# A nanobody on the helical surface of ribosomal protein bS20

The surface we are looking at is built mostly of helices, with hydrophobic side chains set among lysines, asparagines and serines. It belongs to our target, the small ribosomal subunit protein bS20 from Nitrospirota, and the binder that covers it is a nanobody.

Here is the target: MKRARQALKRNLHNKAIRSGVKTVIKKVETATASGNREDAGKSLIKAVKALNKAASKGVIPKNTASRNISRLTRKVNALQPRADLSQAGAA

And here is the starting nanobody: QLQLVESGGGLVQAGGSLRLSCTASGSTFIMGWFRQGPGKEREFVAYILIKRGNTYYADSVKGRFTISRDNAKNTLYLQMNSLKSEDTAVYYCAAFAYSGGTVLEVWGKGTRVTVSS

This is the structural model for those sequences.
Amino acid sequence: MKRARQALKRNLHNKAIRSGVKTVIKKVETATASGNREDAGKSLIKAVKALNKAASKGVIPKNTASRNISRLTRKVNALQPRADLSQAGAA
Amino acid sequence: QLQLVESGGGLVQAGGSLRLSCTASGSTFIMGWFRQGPGKEREFVAYILIKRGNTYYADSVKGRFTISRDNAKNTLYLQMNSLKSEDTAVYYCAAFAYSGGTVLEVWGKGTRVTVSS
Repeated sequence: MKRARQALKRNLHNKAIRSGVKTVIKKVETATASGNREDAGKSLIKAVKALNKAASKGVIPKNTASRNISRLTRKVNALQPRADLSQAGAA
Repeated sequence: QLQLVESGGGLVQAGGSLRLSCTASGSTFIMGWFRQGPGKEREFVAYILIKRGNTYYADSVKGRFTISRDNAKNTLYLQMNSLKSEDTAVYYCAAFAYSGGTVLEVWGKGTRVTVSS
């Protein structure tokens, strides 16, 4: 019975990590889709850290984390930076 | 292996300015600054997306701190103006880099900033 209880605790821990990863990814995508630069930026760094941590713990594959980090970073990069507003008609 | 070396910390009077530097030994796609004050948890300060230069700041430092990067020197800067006693902390440079299909998360050892009144 002790081994079954320890296995259950590990399964719940890993599920919590996966759920947290899904949550932070969704926050970045939602903020990016709404054009909210500030929320997108704040959410991106949280998502990158969470994905990297999950991969280092073996909860998700390293390639999965890397691909998601790259994809999310590209989405946030596509939002207009404040310092480069000349292309949006500001100097 | 990616290494980060911080410098520029020190003692400064309230209302003063200080510039932190962090040199990276390799390519990165995100670099930023975090800080940990006495008895506090480590908190986000600012970061920059290397490719397009997008910058992001914590609310507590907006308008006072400026993050920038010299691509030629592979060096990240944090210009800290209008310093307050609550800015006293160890400041850590952090970076994320792609390596062999994975992501490396690297931290510097930190540089201490003390703001005296």

All the structures and binding outcomes we discuss are computed rather than measured. Residues are numbered sequentially along each chain, without an antibody numbering scheme.

At the start, binder Y47 and F96 lie against the target helix that carries G41, I45 and V48, while binder F29 and V103 meet target I69. Salt bridges join binder D59 to target K42 and binder K62 to target E38. We make each variant from the best design so far, which we call the reference, and judge it against that design.

## Opposite ends of the interface

We begin with G53R, which the calculation disfavors. Binder G53 has no steady contact with the target, and with arginine there the nanobody cannot be placed with confidence. Contacts do not explain this, though the loop may need the backbone freedom of glycine. We keep the starting design.

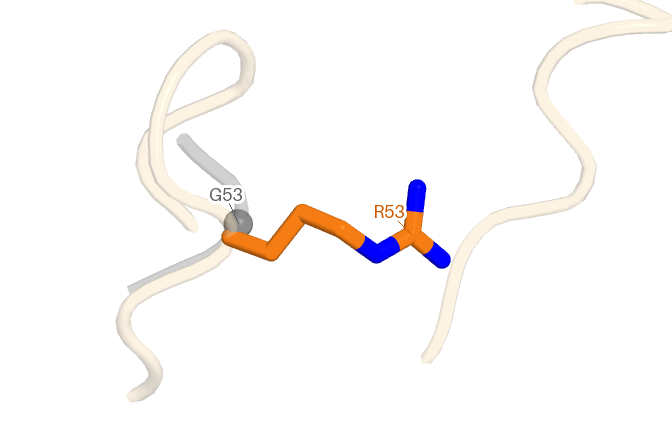
G53R, with the old residue in gray and the new in orange; target residues are blue in these close-ups, but none is near enough to appear here. These views use one predicted model apiece and draw its polar contacts as dashes; some don't hold up in repeat predictions, and the text doesn't count them.

At the other end, E105S is computed to be unfavorable. The glutamate forms a hydrogen bond with target N52, and the serine variant has no reliable pose. Serine is probably too short to reach that partner, and E105 stays.

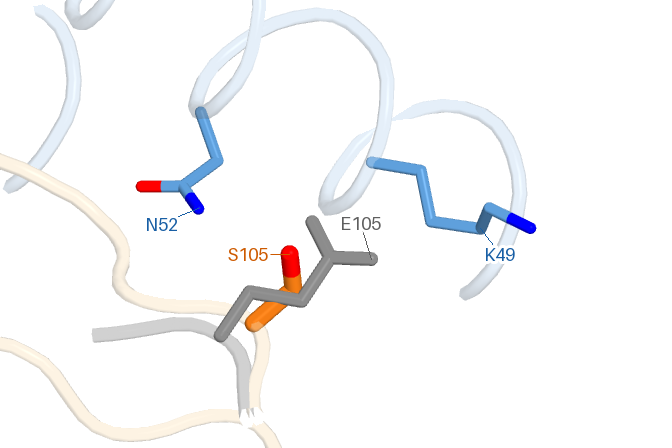
E105S laid onto the reference pose, with target K49 and N52.

Next comes Y56F, and the calculation strongly favors it. Tyrosine rests against target G41 and V76; phenylalanine keeps those contacts and adds target R37. Nearby, binder N54 gains a hydrogen bond to the backbone of target N77. Only a hydroxyl has gone, so we may infer that the ring settles against the helices more comfortably without it. This variant becomes the reference.

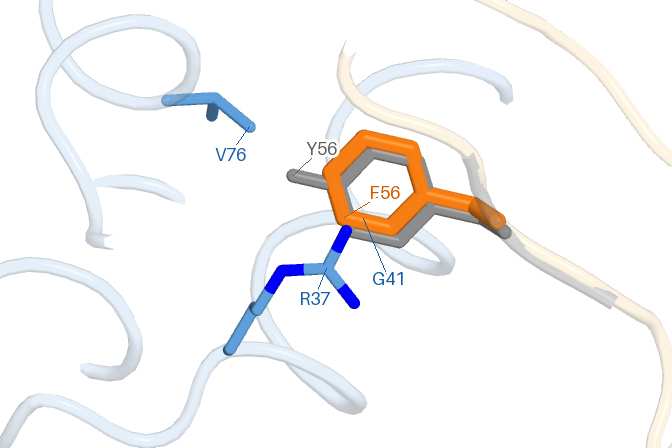
Y56F beside target R37, G41 and V76.

R52S, made on that background, is favored by the calculation. In the reference, arginine simply leans on target N77. Serine keeps the contact and hydrogen-bonds to N77 through both backbone and side chain, while binder N54 gains a bond to the backbone of target L79. A small polar residue seems to let the loop fit closely here. We carry R52S forward with Y56F.

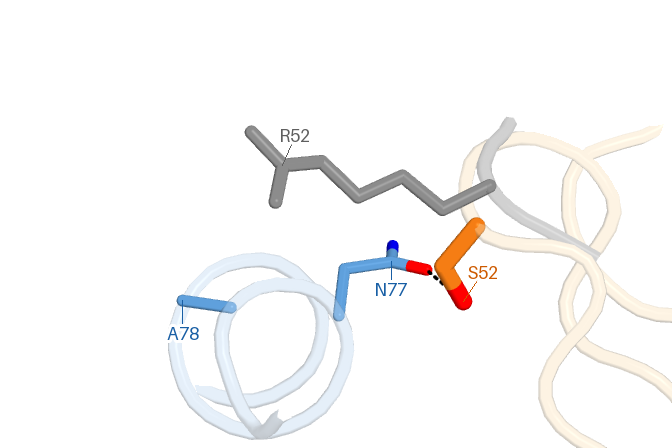
R52S with target N77 and A78.

## The hydrophobic face and its border

Now take V103D, which is computed to be strongly unfavorable. Valine nestles among target N52, S66 and I69, whereas aspartate leaves the binding pose uncertain. A likely reason is the cost of taking a charge out of water and setting it beside isoleucine. The reference keeps its valine.

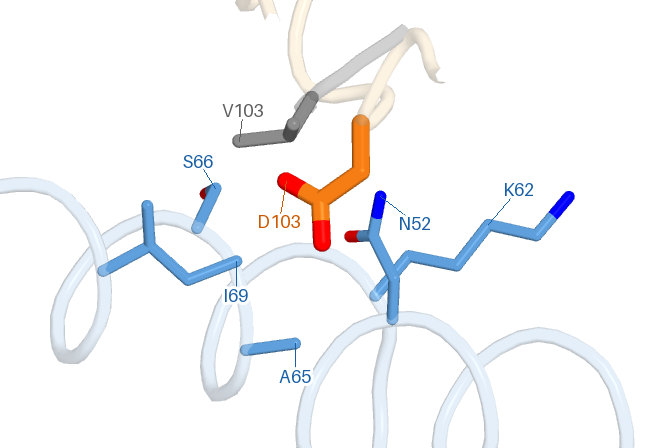
V103D overlaid on the reference pose, among target N52, K62, A65, S66 and I69.

I30F is strongly disfavored by the calculation. Isoleucine only grazes target L44, I45, V48 and T73, and phenylalanine makes a firmer contact with I45. That might sound helpful, but light contact need not mean spare room, and the rigid ring may be the wrong shape for this space. We stay with isoleucine.

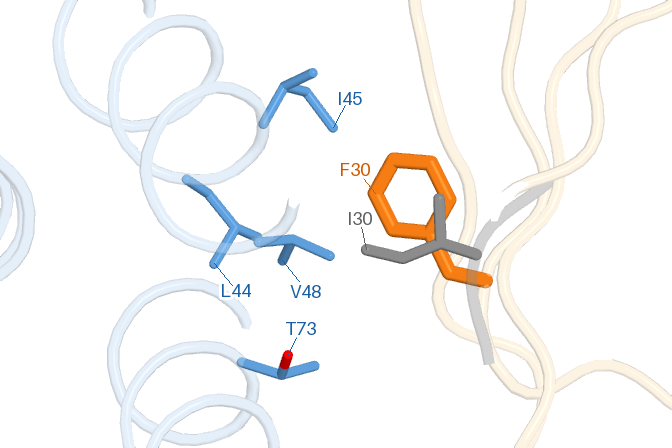
I30F facing target L44, I45, V48 and T73.

Out at the border, N54G is computed to be favorable. Asparagine's hydrogen bond to the backbone of target L79 disappears, and glycine just brushes target Q80. Binder S52 gains contact with Q80, but binder L49 loses target L44 and binder F56 loses target V76. These exchanges offer no clear explanation; perhaps glycine relaxes the turn. N54G joins Y56F and R52S in the reference.

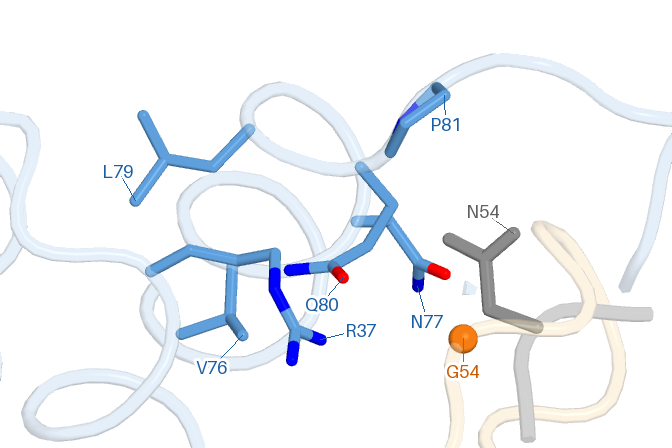
N54G with target R37, V76, N77, L79, Q80 and P81.

## Along the flanks of the helices

With T102A, the computed outcome is about the same. Threonine lies against target K62, and so does alanine, which suggests that the hydroxyl and extra methyl group contribute little. The reference stands.

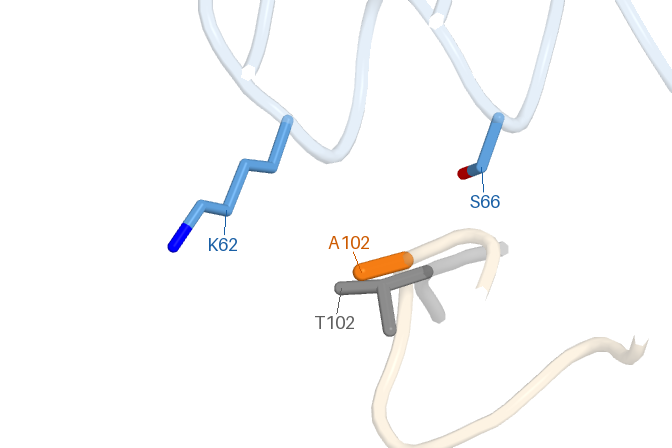
T102A next to target K62 and S66.

Y98F is neither favored nor disfavored. The ring stays on target S70 and adds contact with target I69, while binder G101 loses its backbone hydrogen bond to target S66. Gain and loss may cancel, and we retain tyrosine. Notice that this is the same chemical change as Y56F: what a hydroxyl is worth depends on its surroundings.

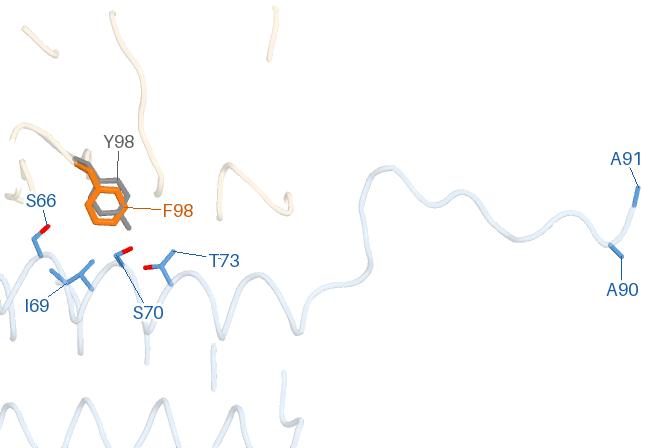
Y98F with nearby target residues including S66, I69, S70 and T73.

What about F56W? The calculation finds little difference. Phenylalanine now touches target R37, G41 and Q80. Tryptophan keeps R37 and G41, trades Q80 for target E38 and V76, and hydrogen-bonds to the backbone of R37. Binder L49 also regains target L44. The site appears to have room for a larger ring, but the added contacts bring no predicted advantage, so F56 remains.

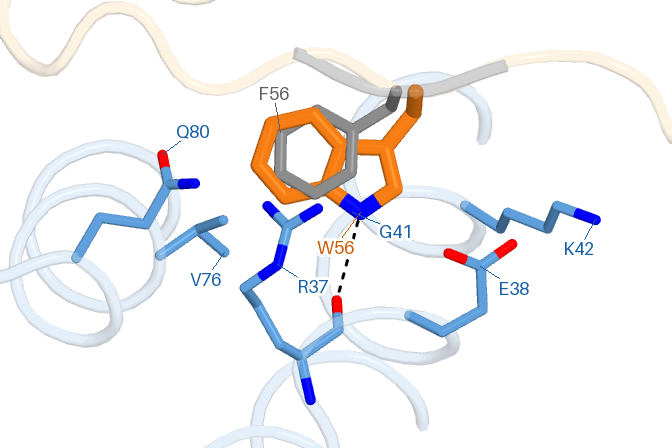
F56W among target R37, E38, G41, K42, V76 and Q80.

E105Y is strongly disfavored by the calculation. Tyrosine rests on target K49 but gives up the hydrogen bond to target N52. The losses spread, too: binder F34 parts from target I45, binder F56 from target R37, and binder V103 from target N52. Taken with E105S, this suggests that a hydroxyl cannot stand in for glutamate's reach and carboxylate. We keep E105.

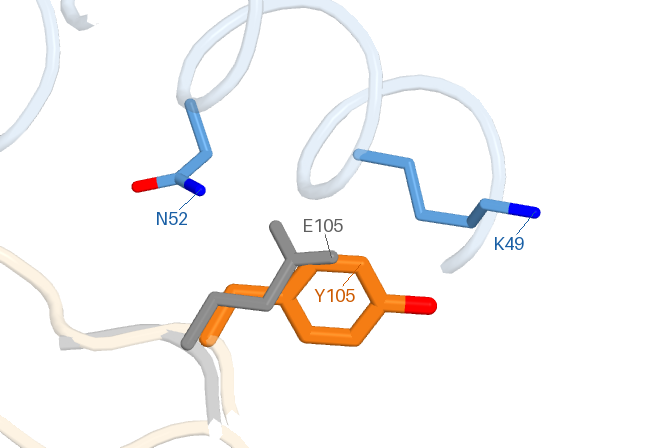
E105Y beside target K49 and N52.

V103T comes out about level with the reference. Threonine has valine's branched shape, preserves the packing against target N52 and I69, and hydrogen-bonds to target S66 through backbone and side chain. A backbone bond to S66 also passes from binder G101 to binder T102, which loses touch with target K62. So some polarity is tolerated, and aspartate's trouble probably lies in its charge or shape. Valine stays.

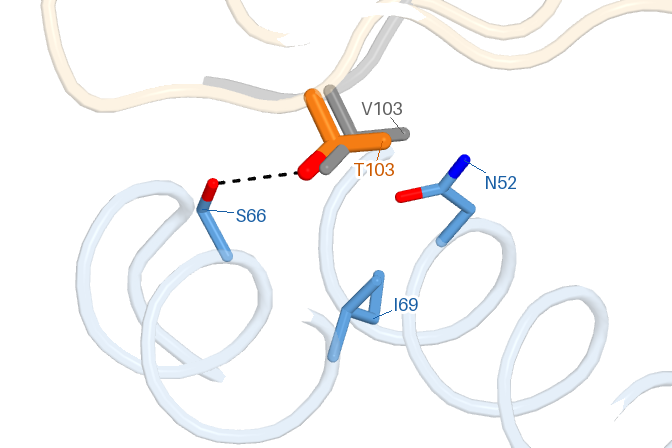
V103T with target N52, S66 and I69.

## The binder loops at the rim

For K51T, the calculation shows no real preference. Lysine touches A91 at the end of the target chain, while threonine touches target N77 instead. Either contact seems to serve, and the reference is unchanged.

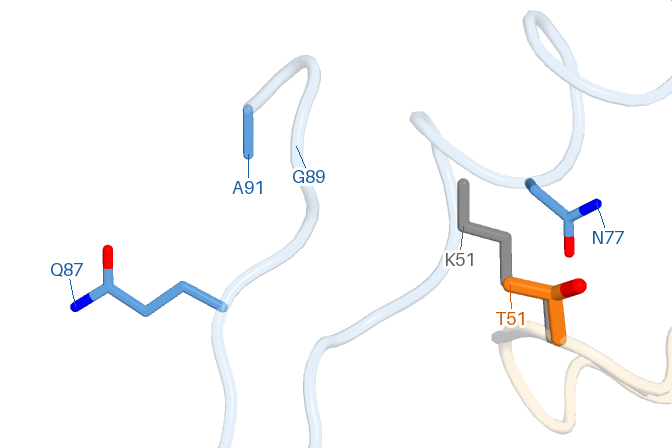
K51T with target N77, Q87, G89 and A91.

G101S is computed to be roughly neutral. Glycine's backbone hydrogen bond to target S66 gives way to contact between serine and target N63. It looks like an even exchange, and we do not carry it forward.

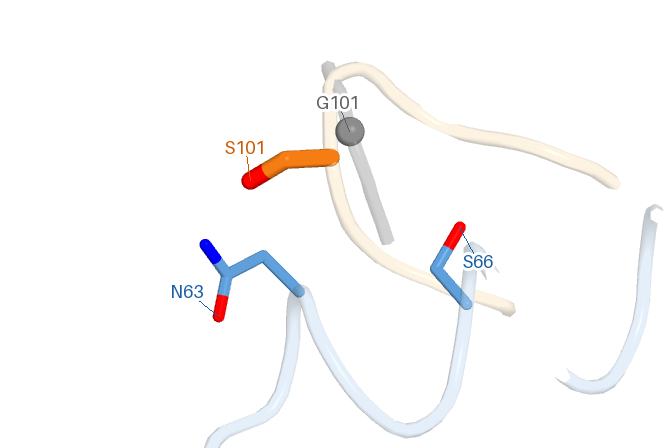
G101S near target N63 and S66.

G101Q, with a longer side chain, also makes little computed difference. Glutamine likewise meets target N63 and gives up the bond to S66. This position appears to have space to spare, and we leave it as glycine.

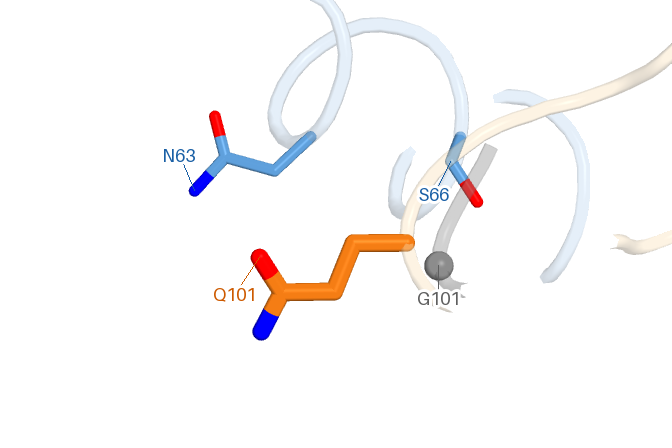
G101Q near target N63 and S66.

Next door, T102E leaves the prediction about where it is. You might expect a salt bridge with target K62, but glutamate merely lies against the lysine, as threonine and alanine do. Neighboring opposite charges do not guarantee a gain, and T102 is retained.

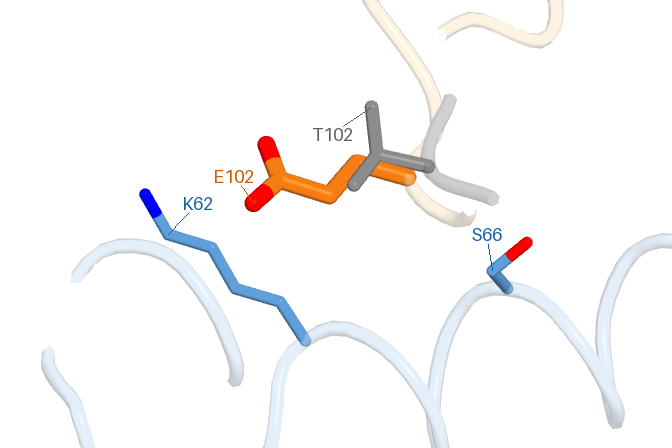
T102E alongside target K62 and S66.

S52H is computed to be strongly unfavorable. Histidine still touches target N77, but serine's hydrogen bonds to it and contact with target Q80 are gone, and the nanobody shifts. Binder L49 moves from target V76 to T73, binder I30 meets target I45, and the backbone of binder G54 bonds to N77. Meanwhile binder F34 loses target K49, and binder D59 loses its salt bridge to target K42. Histidine, like arginine, may be too bulky for the close fit that serine makes, so we keep serine.

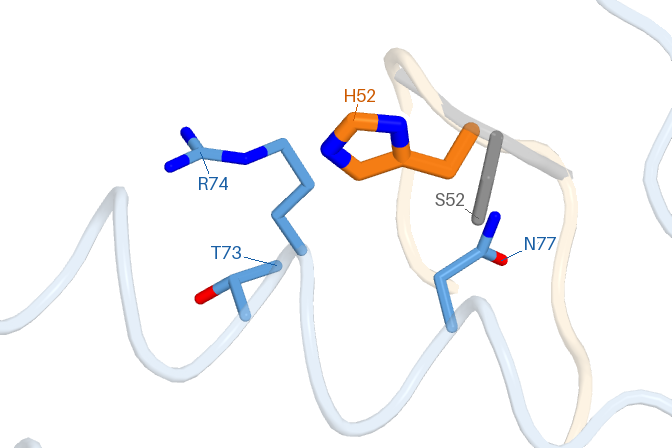
S52H with the reference binder laid onto the new pose, beside target T73, R74 and N77.

## The interface as a whole

The best design in the series is Y56F+R52S+N54G. The calculation strongly favors it over the start, and its interface is predicted with confidence.

Its sequence is: QLQLVESGGGLVQAGGSLRLSCTASGSTFIMGWFRQGPGKEREFVAYILIKSGGTFYADSVKGRFTISRDNAKNTLYLQMNSLKSEDTAVYYCAAFAYSGGTVLEVWGKGTRVTVSS

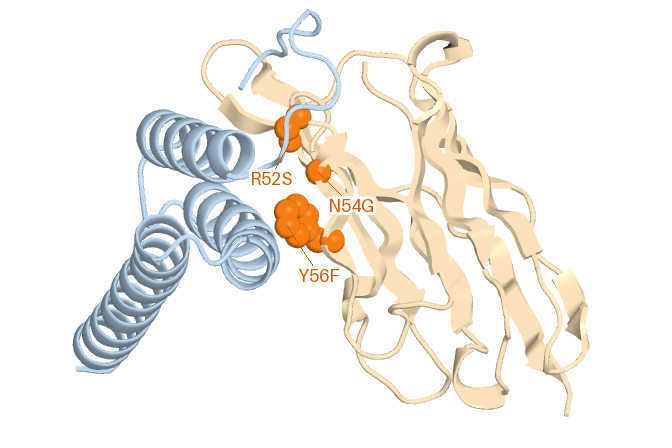
The final complex, with the target in pale blue, the binder in pale orange and Y56F+R52S+N54G as orange spheres.

So what does this target want from a binder? In the model, a broad, mostly hydrophobic layer carries the interface. Binder F34, Y47 and F96 gather around target I45, binder F29 and V103 cover target I69, and binder L49 lies on target V76 and N77. Binder D59 and K62 supply salt bridges at the edge. Of these positions only 103 is varied, and there the predictions favor an uncharged, branched side chain, valine or threonine.

The predictions also favor phenylalanine or tryptophan over tyrosine at binder position 56, against target R37 and G41. Near target N77, they favor a small hydrogen-bonding serine at binder position 52, followed by glycines at 53 and 54. They prefer isoleucine at binder position 30, and glutamate at 105 to reach target N52. Binder positions 51, 98, 101 and 102 accept the mutations tried with little change.

What the predictions tell us to avoid is bulk at binder position 52, arginine at 53, a phenyl ring at 30, a negative charge at 103, and trading the glutamate at 105 for serine or tyrosine.